# Designing an antibody Fv against LYR motif-containing protein 2

The target, LYR motif-containing protein 2 from Pyroglyphidae (residues unprefixed): MSRRRLQDNTLSLFHFIRRQRTLSLYRQFFRLIQKIDNKQQRMEIRNWIREEFYNMKHITDKELIDMNLTRGNNALKELENFLRQSHAFKD

The starting Fv (heavy chain H:, light chain L:, each numbered sequentially): VH: QVQLVQSGAEVKKPGSSVKVSCRASGGRSFFQSFSWVRQAPGQGLEWMGGIIPSFNLAHYAQKFQGRVTITADASTSTAYMELSSLRSEDTAVYYCARGKEPFHLFLFLRTDYFAYWGQGTLVTVSS VL: AIRMTQSPSSVSASVGDRVTITCRASQSIDDDFAWYQQKPGKAPKLLIYSASDLQSGVPSRFSGSGSGTDFTLTISSLQPEDFATYYCQQPDPNSVTFGPGTKVDIK

In silico complex, binder last:
């Protein structure tokens, strides 16, 4: 197998694994925002999360992609804390 | 360029309330905050709280919890700070400020560095 | 909330002097830290963010250093326009706090 074909397969596997991690993280954010009491706030924050993930999808730097996904669990905790401090959640 | 323009000076009696406005012009992002910082004569800077207008999510310094209400109208890019039960020690210049960068989910939600400031609104509380 | 202290409270200096101002946080804040300059009758101006990063348009004679709890602002060669009060900030959006300020006066 030529070096070019091996690199192409590695890039495809890289993107597949990152896509699955991204989808898992995306679902976790959506579960979090379902706790938000106000419908309008929930919708606006959902739209923001979609935009942030869409912007991440256009990043081609492998190290930046991995950094964003690794940061994803911290970002989930940070957003939860931010929303809790704002008293956004249902009681 | 972001510019912040505040409402004019006010003279208030003790026990009343004041509402200061801050309108932003120029670049805008979904998660750019407005913050309110006051400064009594001859004193330092004191953060009161902030809001993310797109979400109507407000945060308050513990000292002002219960007396301050921060709101925003995203359609006019305007934030408001209302301080109730005014006392003479509330005499200060009230500034609005905005962060250097909008909050980004995957970069940081940790810091709000105030790169943009309004001109200040003097509120005088006297009998 | 994180308490910020500054030293000195004031300093008298001449044009051309090297001026050093320190700020201490009551707990570690890594490099999440800023310096502001304020002249009488004016709003504060951001000088340095992330402890050591110079804000756009700020002269290179200003520099910041530190991490953890101890932070320093240095003006390498004081200019007439640098006579002002300088404030440090810890920038947590849930609980922003400023230091009490350091006034830099003409000698």
């Amino acid at each position: 197998m030529s070096r070019r074909r091996l690199q192409d397969n590695t890039l495809s596997l890289f993107h597949f694994i990152r896509r699955q991690r991204t989808l898992s993280l995306y679902r976790q954010f959506f579960r979090l925002i379902q706790k938000i009491d106000n419908k309008q706030q929930r919708m606006e924050i959902r739209n923001w999360i979609r935009e942030e993930f869409y912007n991440m999808k256009h990043i081609t730097d492998k190290e930046l992609i991995d950094m964003n996904l690794t940061r994803g669990n911290n970002a989930l905790k940070e957003l939860e804390n931010f929303l809790r401090q704002s008293h956004a959640f249902k009681d | 360029q972001v510019q912040l323009v505040q409402s004019g000076a006010e003279v208030k009696k003790p026990g009343s309330s004041v509402k200061v406005s801050c309108r932003a012009s120029g670049g805008r992002s979904f998660f750019q905050s407005f913050s309110w910082v006051r400064q009594a004569p001859g004193q330092g800077l004191e953060w009161m709280g902030g809001i993310i207008p797109s979400f109507n999510l407000a945060h308050y310094a513990q000292k002002f919890q219960g007396r301050v209400t921060i709101t925003a109208d995203a359609s006019t890019s305007t934030a408001y700070m209302e301080l109730s039960s005014l006392r003479s020690e509330d005499t200060a210049v009230y500034y609005c400020a905005r962060g250097k960068e909008p909050f980004h989910l995957f970069l940081f939600l940790r810091t709000d560095y105030f790169a943009y400031w309004g001109q200040g609104t003097l509120v005088t509380v006297s009998s | 909330a994180i308490r910020m202290t500054q030293s000195p409270s004031s300093v008298s200096a001449s044009v051309g002097d090297r001026v050093t101002i320190t700020c201490r946080a009551s707990q570690s804040i890594d490099d999440d830290f800023a310096w502001y300059q304020q002249k009488p009758g004016k709003a504060p101006k951001l000088l340095i963010y992330s402890a050591s990063d110079l804000q756009s348009g700020v002269p290179s004679r200003f520099s910041g250093s530190g991490s953890g709890t101890d932070f320093t602002l240095t003006i390498s060669s004081l200019q007439p326009e640098d006579f002002a009060t300088y404030y440090c900030q810890q920038p947590d959006p849930n609980s922003v706090t400023f230091g009490p300020g350091t006034k830099v006066d003409i000698k």

All structures and binding effects here are computed estimates that only experiments could confirm.

## Step 1

Together, H:Phe31Asp, H:Leu105Ile and H:Phe106Gln are predicted to be strongly deleterious. In the parent, H:Phe31 of CDR-H1 rests on Trp48. In CDR-H3, H:Leu105 sits among Phe29, Trp48, Glu52, Phe53 and Ala75, while H:Phe106 meets Glu52, Phe53, Met56 and Asn68. The variant cannot be placed reliably. Losing aromatic surface may hurt, but no single mutation can be blamed.

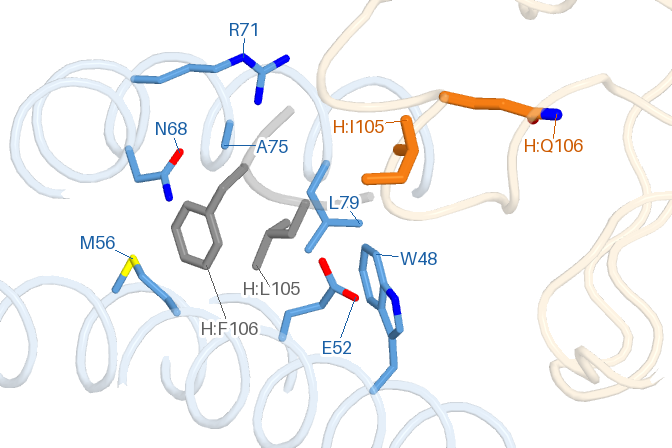
H:Leu105Ile and H:Phe106Gln overlaid on the parent's pose near Trp48, Glu52 and Met56, with old side chains gray, new ones orange and target residues blue. Throughout, dashed lines are the polar contacts of just the one model drawn; the text goes by what most predictions agree on, which may be fewer bonds.

## Step 2

H:Leu105Met ranks worse. The parent's leucine occupies a largely aromatic pocket and hydrogen-bonds through its backbone to Glu52, whereas the variant's pose is uncertain. Methionine is also hydrophobic, but its flexible, unbranched chain may fit less snugly.

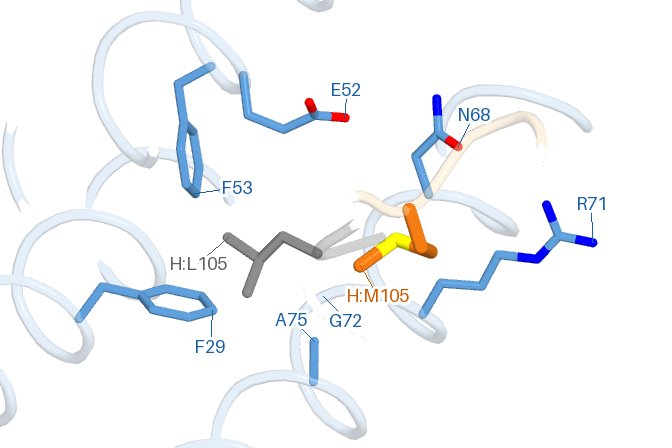
H:Leu105Met among Phe29, Glu52, Phe53 and Ala75.

## Step 3

H:Ala58Asn, in CDR-H2, is predicted to impair binding. The alanine only grazes Ser86, and no dependable pose emerges with asparagine. So faint a contact does not explain the result.

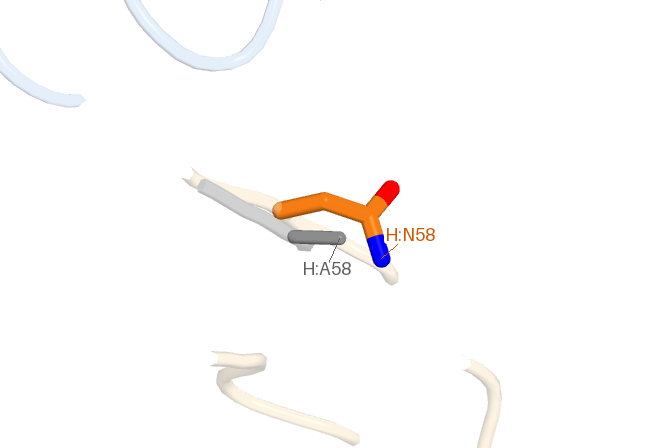
H:Ala58Asn overlaid on the parent's pose, with no target residue close enough to draw.

## Step 4

H:Ala58Val is predicted to be deleterious. Again, a marginal contact with Ser86 gives way to an uncertain pose. Since polar and nonpolar replacements both lose, the loop may prefer a small residue here.

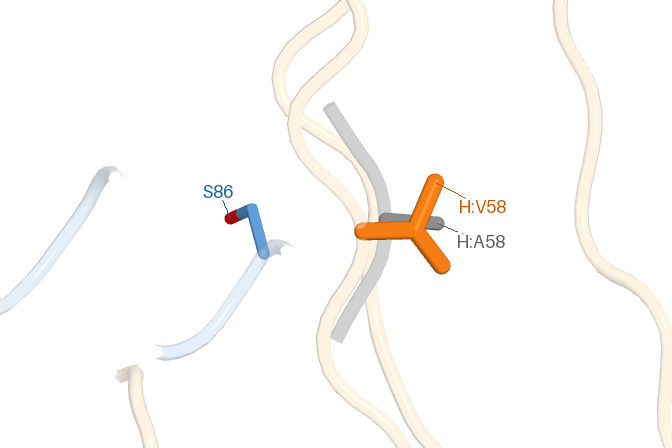
H:Ala58Val overlaid on the parent's pose near Ser86.

## Step 5

With H:Leu105Phe, the design ranks far worse. No trustworthy arrangement replaces leucine's fit against Phe29, Trp48 and Phe53. Together with the methionine result, this suggests that shape matters here beyond hydrophobicity.

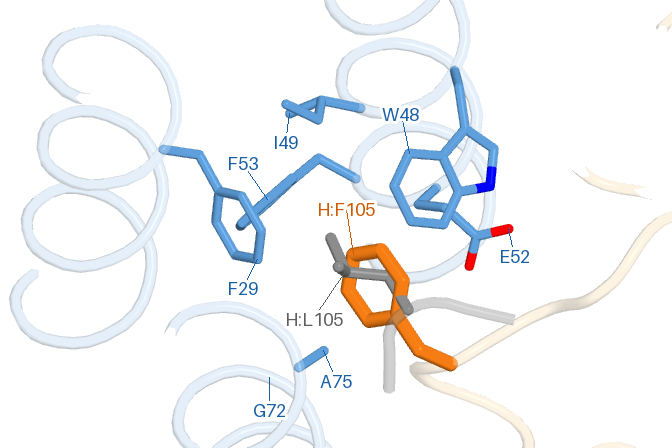
H:Leu105Phe among Phe29, Trp48, Glu52 and Phe53.

## Step 6

H:Leu57Trp ranks worse. This CDR-H2 leucine lies against Phe82, Leu83 and Ser86, and the variant has no well-defined placement. The indole may be too bulky for this helical surface.

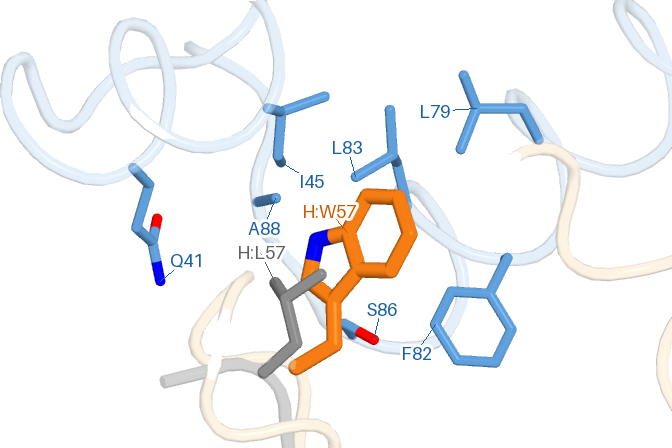
H:Leu57Trp overlaid on the parent's pose near Phe82, Leu83 and Ser86.

## Step 7

Combining H:Phe55Met, H:Leu57Ile and H:Leu105Ala is predicted to impair binding severely. H:Phe55, in CDR-H2, covers Glu44, Ile45 and Trp48, with a backbone hydrogen bond to Gln41. The mutations remove that ring, reshape the side chain facing Phe82 and shorten the one in the aromatic pocket. The pose becomes uncertain, and their effects cannot be separated.

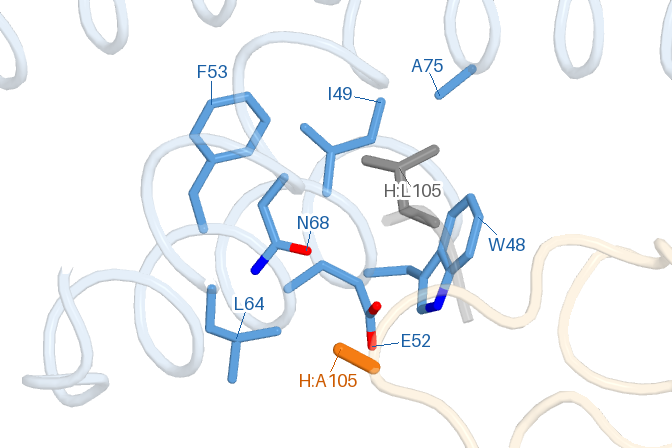
H:Leu105Ala overlaid on the parent's pose near Trp48, Glu52 and Phe53.

## Step 8

L:Asn94Ser, in CDR-L3, is predicted to be beneficial and is carried forward. Asparagine touches Phe82 and Gln85. Serine keeps the Gln85 contact, while H:His59 gains a hydrogen bond to the backbone of Phe82. The smaller side chain may let neighboring loops settle against this helix.

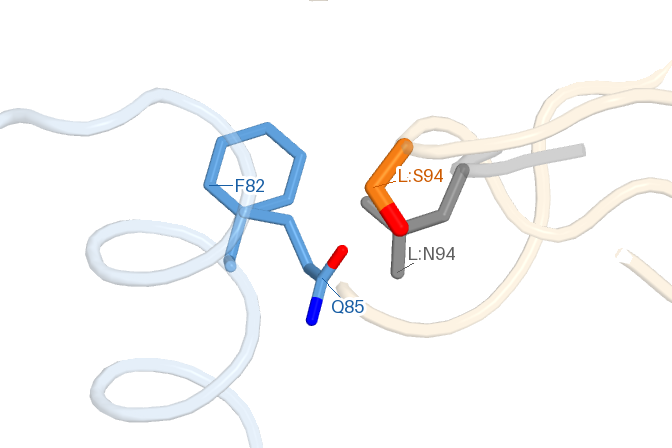
L:Asn94Ser beside Phe82 and Gln85.

## Step 9

H:Phe31Arg ranks better and joins the parent. Like phenylalanine, arginine lies against Trp48, but it also forms a salt bridge with Glu51. A long side chain with a positive tip suits an aromatic surface bordered by an acid, which probably explains the gain.

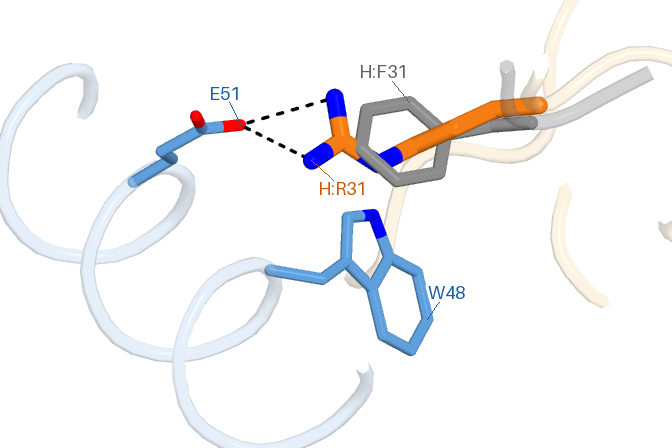
H:Phe31Arg beside Trp48 and Glu51.

## Step 10

The combination of H:Leu107Gln, H:Arg110Leu and L:Val96Leu is predicted to improve binding and becomes the parent. In CDR-H3, H:Arg110 had a salt bridge with Glu78, whereas leucine lies against Arg71, Asn74 and Ala75. H:Gln107 loses leucine's faint contact with Arg71, and neither residue at L:96 steadily touches the target.

The pose shifts. H:His104 reaches Arg71, H:Leu105 moves to Met56 and Asn68, and H:Phe106 now occupies the aromatic pocket. CDR-H2 gives up contacts with Ser86, and H:Ile52 leaves Phe82. The new CDR-H3 packing may outweigh these losses, but no mutation can be credited alone.

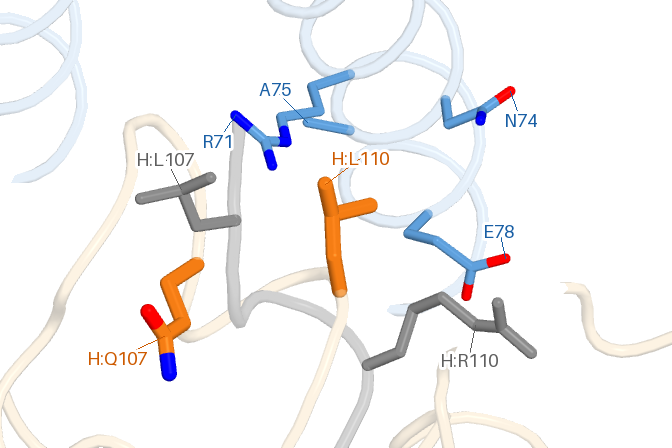
H:Arg110Leu and H:Leu107Gln with Arg71, Asn74, Ala75 and Glu78.

## Step 11

H:Ser54Leu, H:Asn56Ser and H:Leu109Asp together rank far worse. H:Leu109, in CDR-H3, nestles against Trp48, Ala75, Leu79 and Phe82, while aspartate makes no lasting contact. In the shifted pose, H:Leu54 expands serine's faint contact with Glu44 to take over the site of H:Phe55, which moves to Leu79 and Phe82. Position H:56 stays peripheral, near Gln41. The added charge is a plausible cause, though this step does not isolate it.

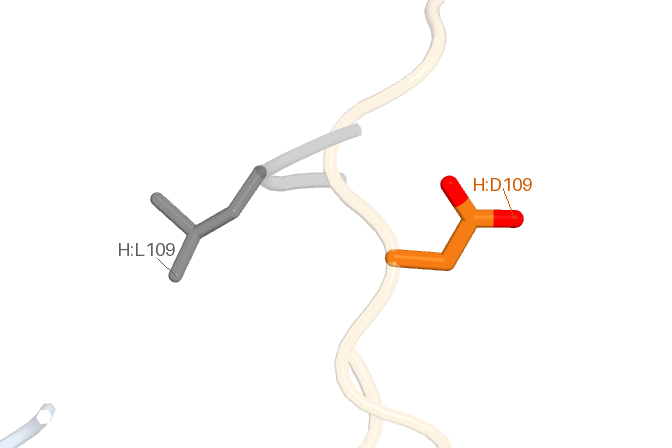
H:Leu109Asp with the parent laid onto the new pose and no target residue close enough to draw.

## Step 12

L:Pro93Ile, in CDR-L3, is predicted to be strongly deleterious. Both residues touch Phe82, but the pose shifts. H:Phe55 loses its hydrogen bond to Gln41, H:Leu57 leaves Leu83, and H:His104 trades Arg71 for Glu52. Proline's rigid ring may hold the loop in a shape that supports the wider interface.

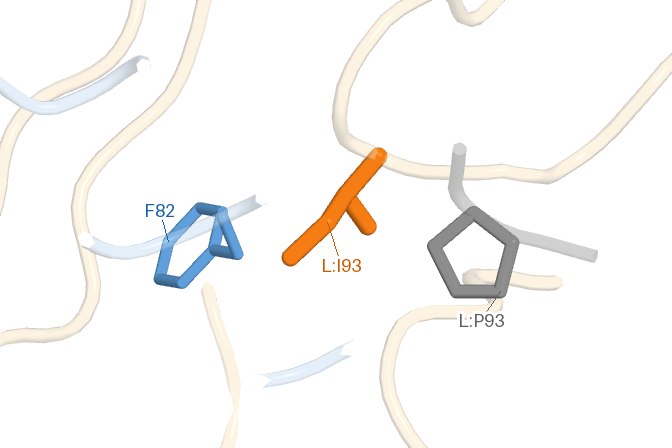
L:Pro93Ile beside Phe82.

## Step 13

With H:Phe55Tyr, H:Leu57Val and H:Leu110Met, predicted binding is greatly impaired. These add a hydroxyl near Ile45 and Trp48, shorten the reach toward Phe82 and Leu83, and put a more flexible chain beside Ala75. Any of them could disturb packing, and the uncertain pose cannot tell us which.

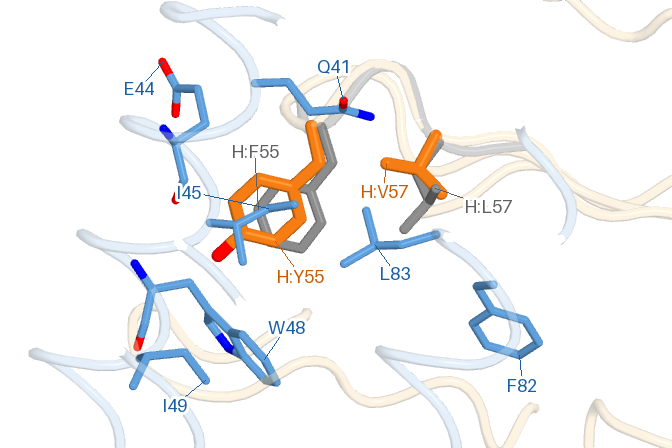
H:Phe55Tyr and H:Leu57Val overlaid on the parent's pose near Ile45, Trp48, Phe82 and Leu83.

## Step 14

H:His104Ser ranks far worse. Histidine lies against Arg71, whereas serine hydrogen-bonds to Glu52 in a shifted pose. H:Leu105 returns toward Phe29, and the CDR-H2 contacts with Gln41 and Leu83 suffer. The ring may help hold CDR-H3 in place, a role the new hydrogen bond apparently cannot replace.

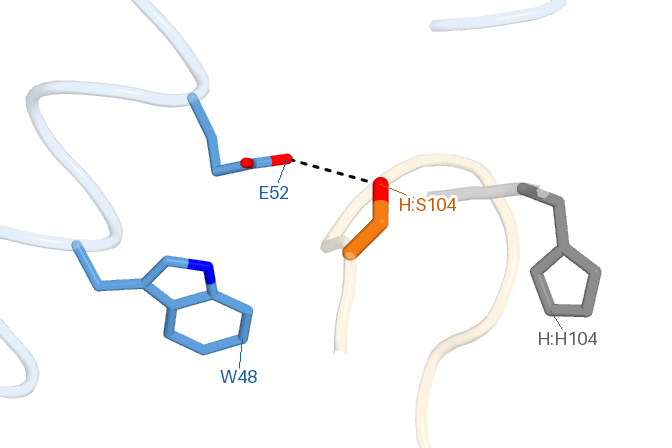
H:His104Ser with the parent laid onto the new pose, near Trp48 and Glu52.

## Step 15

Jointly, H:Phe106Tyr, H:Leu109Phe and L:Asp92Asn are predicted to be highly deleterious. The pose shifts, and H:Tyr106 lies by Met56, Asn68 and Gly72, outside the aromatic pocket that phenylalanine filled. H:Phe109 keeps Trp48, Ala75 and Leu79 but exchanges Phe82 for Glu78. L:Asn92 removes a negative charge close to Glu78 and makes no steady contact. Any relief from repulsion seems outweighed, though the separate effects are unknown.

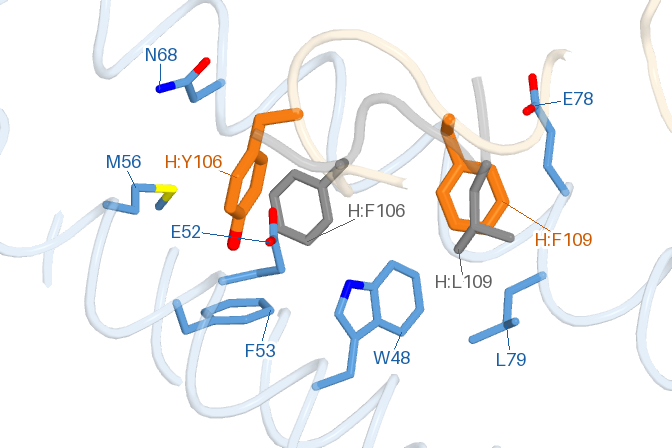
H:Phe106Tyr and H:Leu109Phe near Trp48, Phe53, Met56 and Leu79.

## Step 16

On its own, H:Leu109Asp ranks far worse. Leucine's contacts with Trp48, Ala75, Leu79 and Phe82 vanish, and the shifted pose also separates H:His104 from Arg71. A carboxylate is costly to bury against nonpolar groups, so this mutation could by itself account for the loss in step 11.

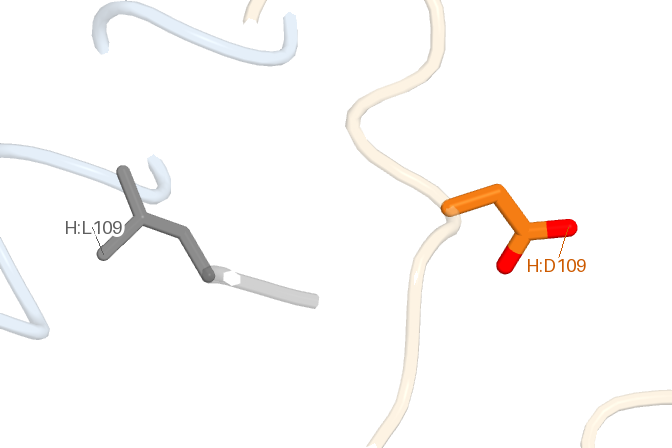
H:Leu109Asp with the parent laid onto the new pose and no target residue within drawing range.

## What this target wants from a binder

The best design comes from step 10 and carries H:Phe31Arg, H:Leu107Gln, H:Arg110Leu, L:Asn94Ser and L:Val96Leu. It ranks far better than the start, and its interface is predicted with confidence.

Its sequence: VH: QVQLVQSGAEVKKPGSSVKVSCRASGGRSFRQSFSWVRQAPGQGLEWMGGIIPSFNLAHYAQKFQGRVTITADASTSTAYMELSSLRSEDTAVYYCARGKEPFHLFQFLLTDYFAYWGQGTLVTVSS VL: AIRMTQSPSSVSASVGDRVTITCRASQSIDDDFAWYQQKPGKAPKLLIYSASDLQSGVPSRFSGSGSGTDFTLTISSLQPEDFATYYCQQPDPSSLTFGPGTKVDIK

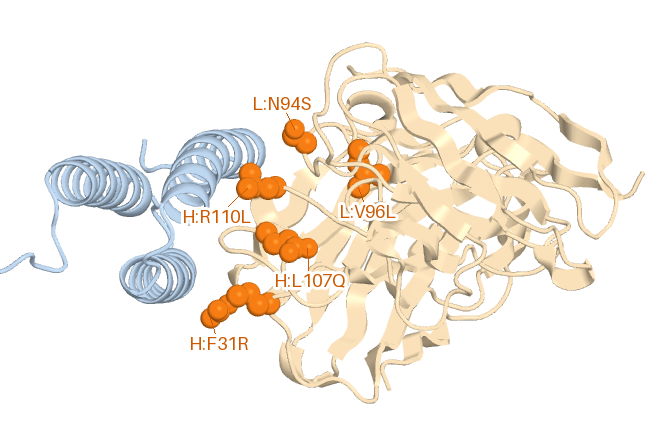
The final complex, with the target pale blue, the binder pale orange and side chains that differ from the start as orange spheres.

The predictions favor a hydrophobic CDR-H3 seated between the target's helices. H:Phe106 fills the pocket lined by Phe29, Trp48 and Phe53, and H:Leu109 covers Ala75, Leu79 and Phe82. H:Leu105, H:Leu110 and the ring of H:His104 extend this surface toward Met56 and Arg71. CDR-H2 contributes the aromatic H:Phe55 over Ile45 and Trp48, and the medium-sized H:Leu57 against Phe82 and Leu83.

At the rim, the predictions favor a long, positive H:Arg31 reaching Glu51, a rigid L:Pro93 beside Phe82, and a small, polar L:Ser94, which in the final pose hydrogen-bonds to Glu78.

They disfavor a negative charge at H:109, a small side chain at H:104, and extra bulk at H:57 or H:58. In the starting pose, even methionine or phenylalanine at H:105 ranks below leucine. Preferences at H:55, H:106 and H:110 are less certain, because those positions change only in combination with others.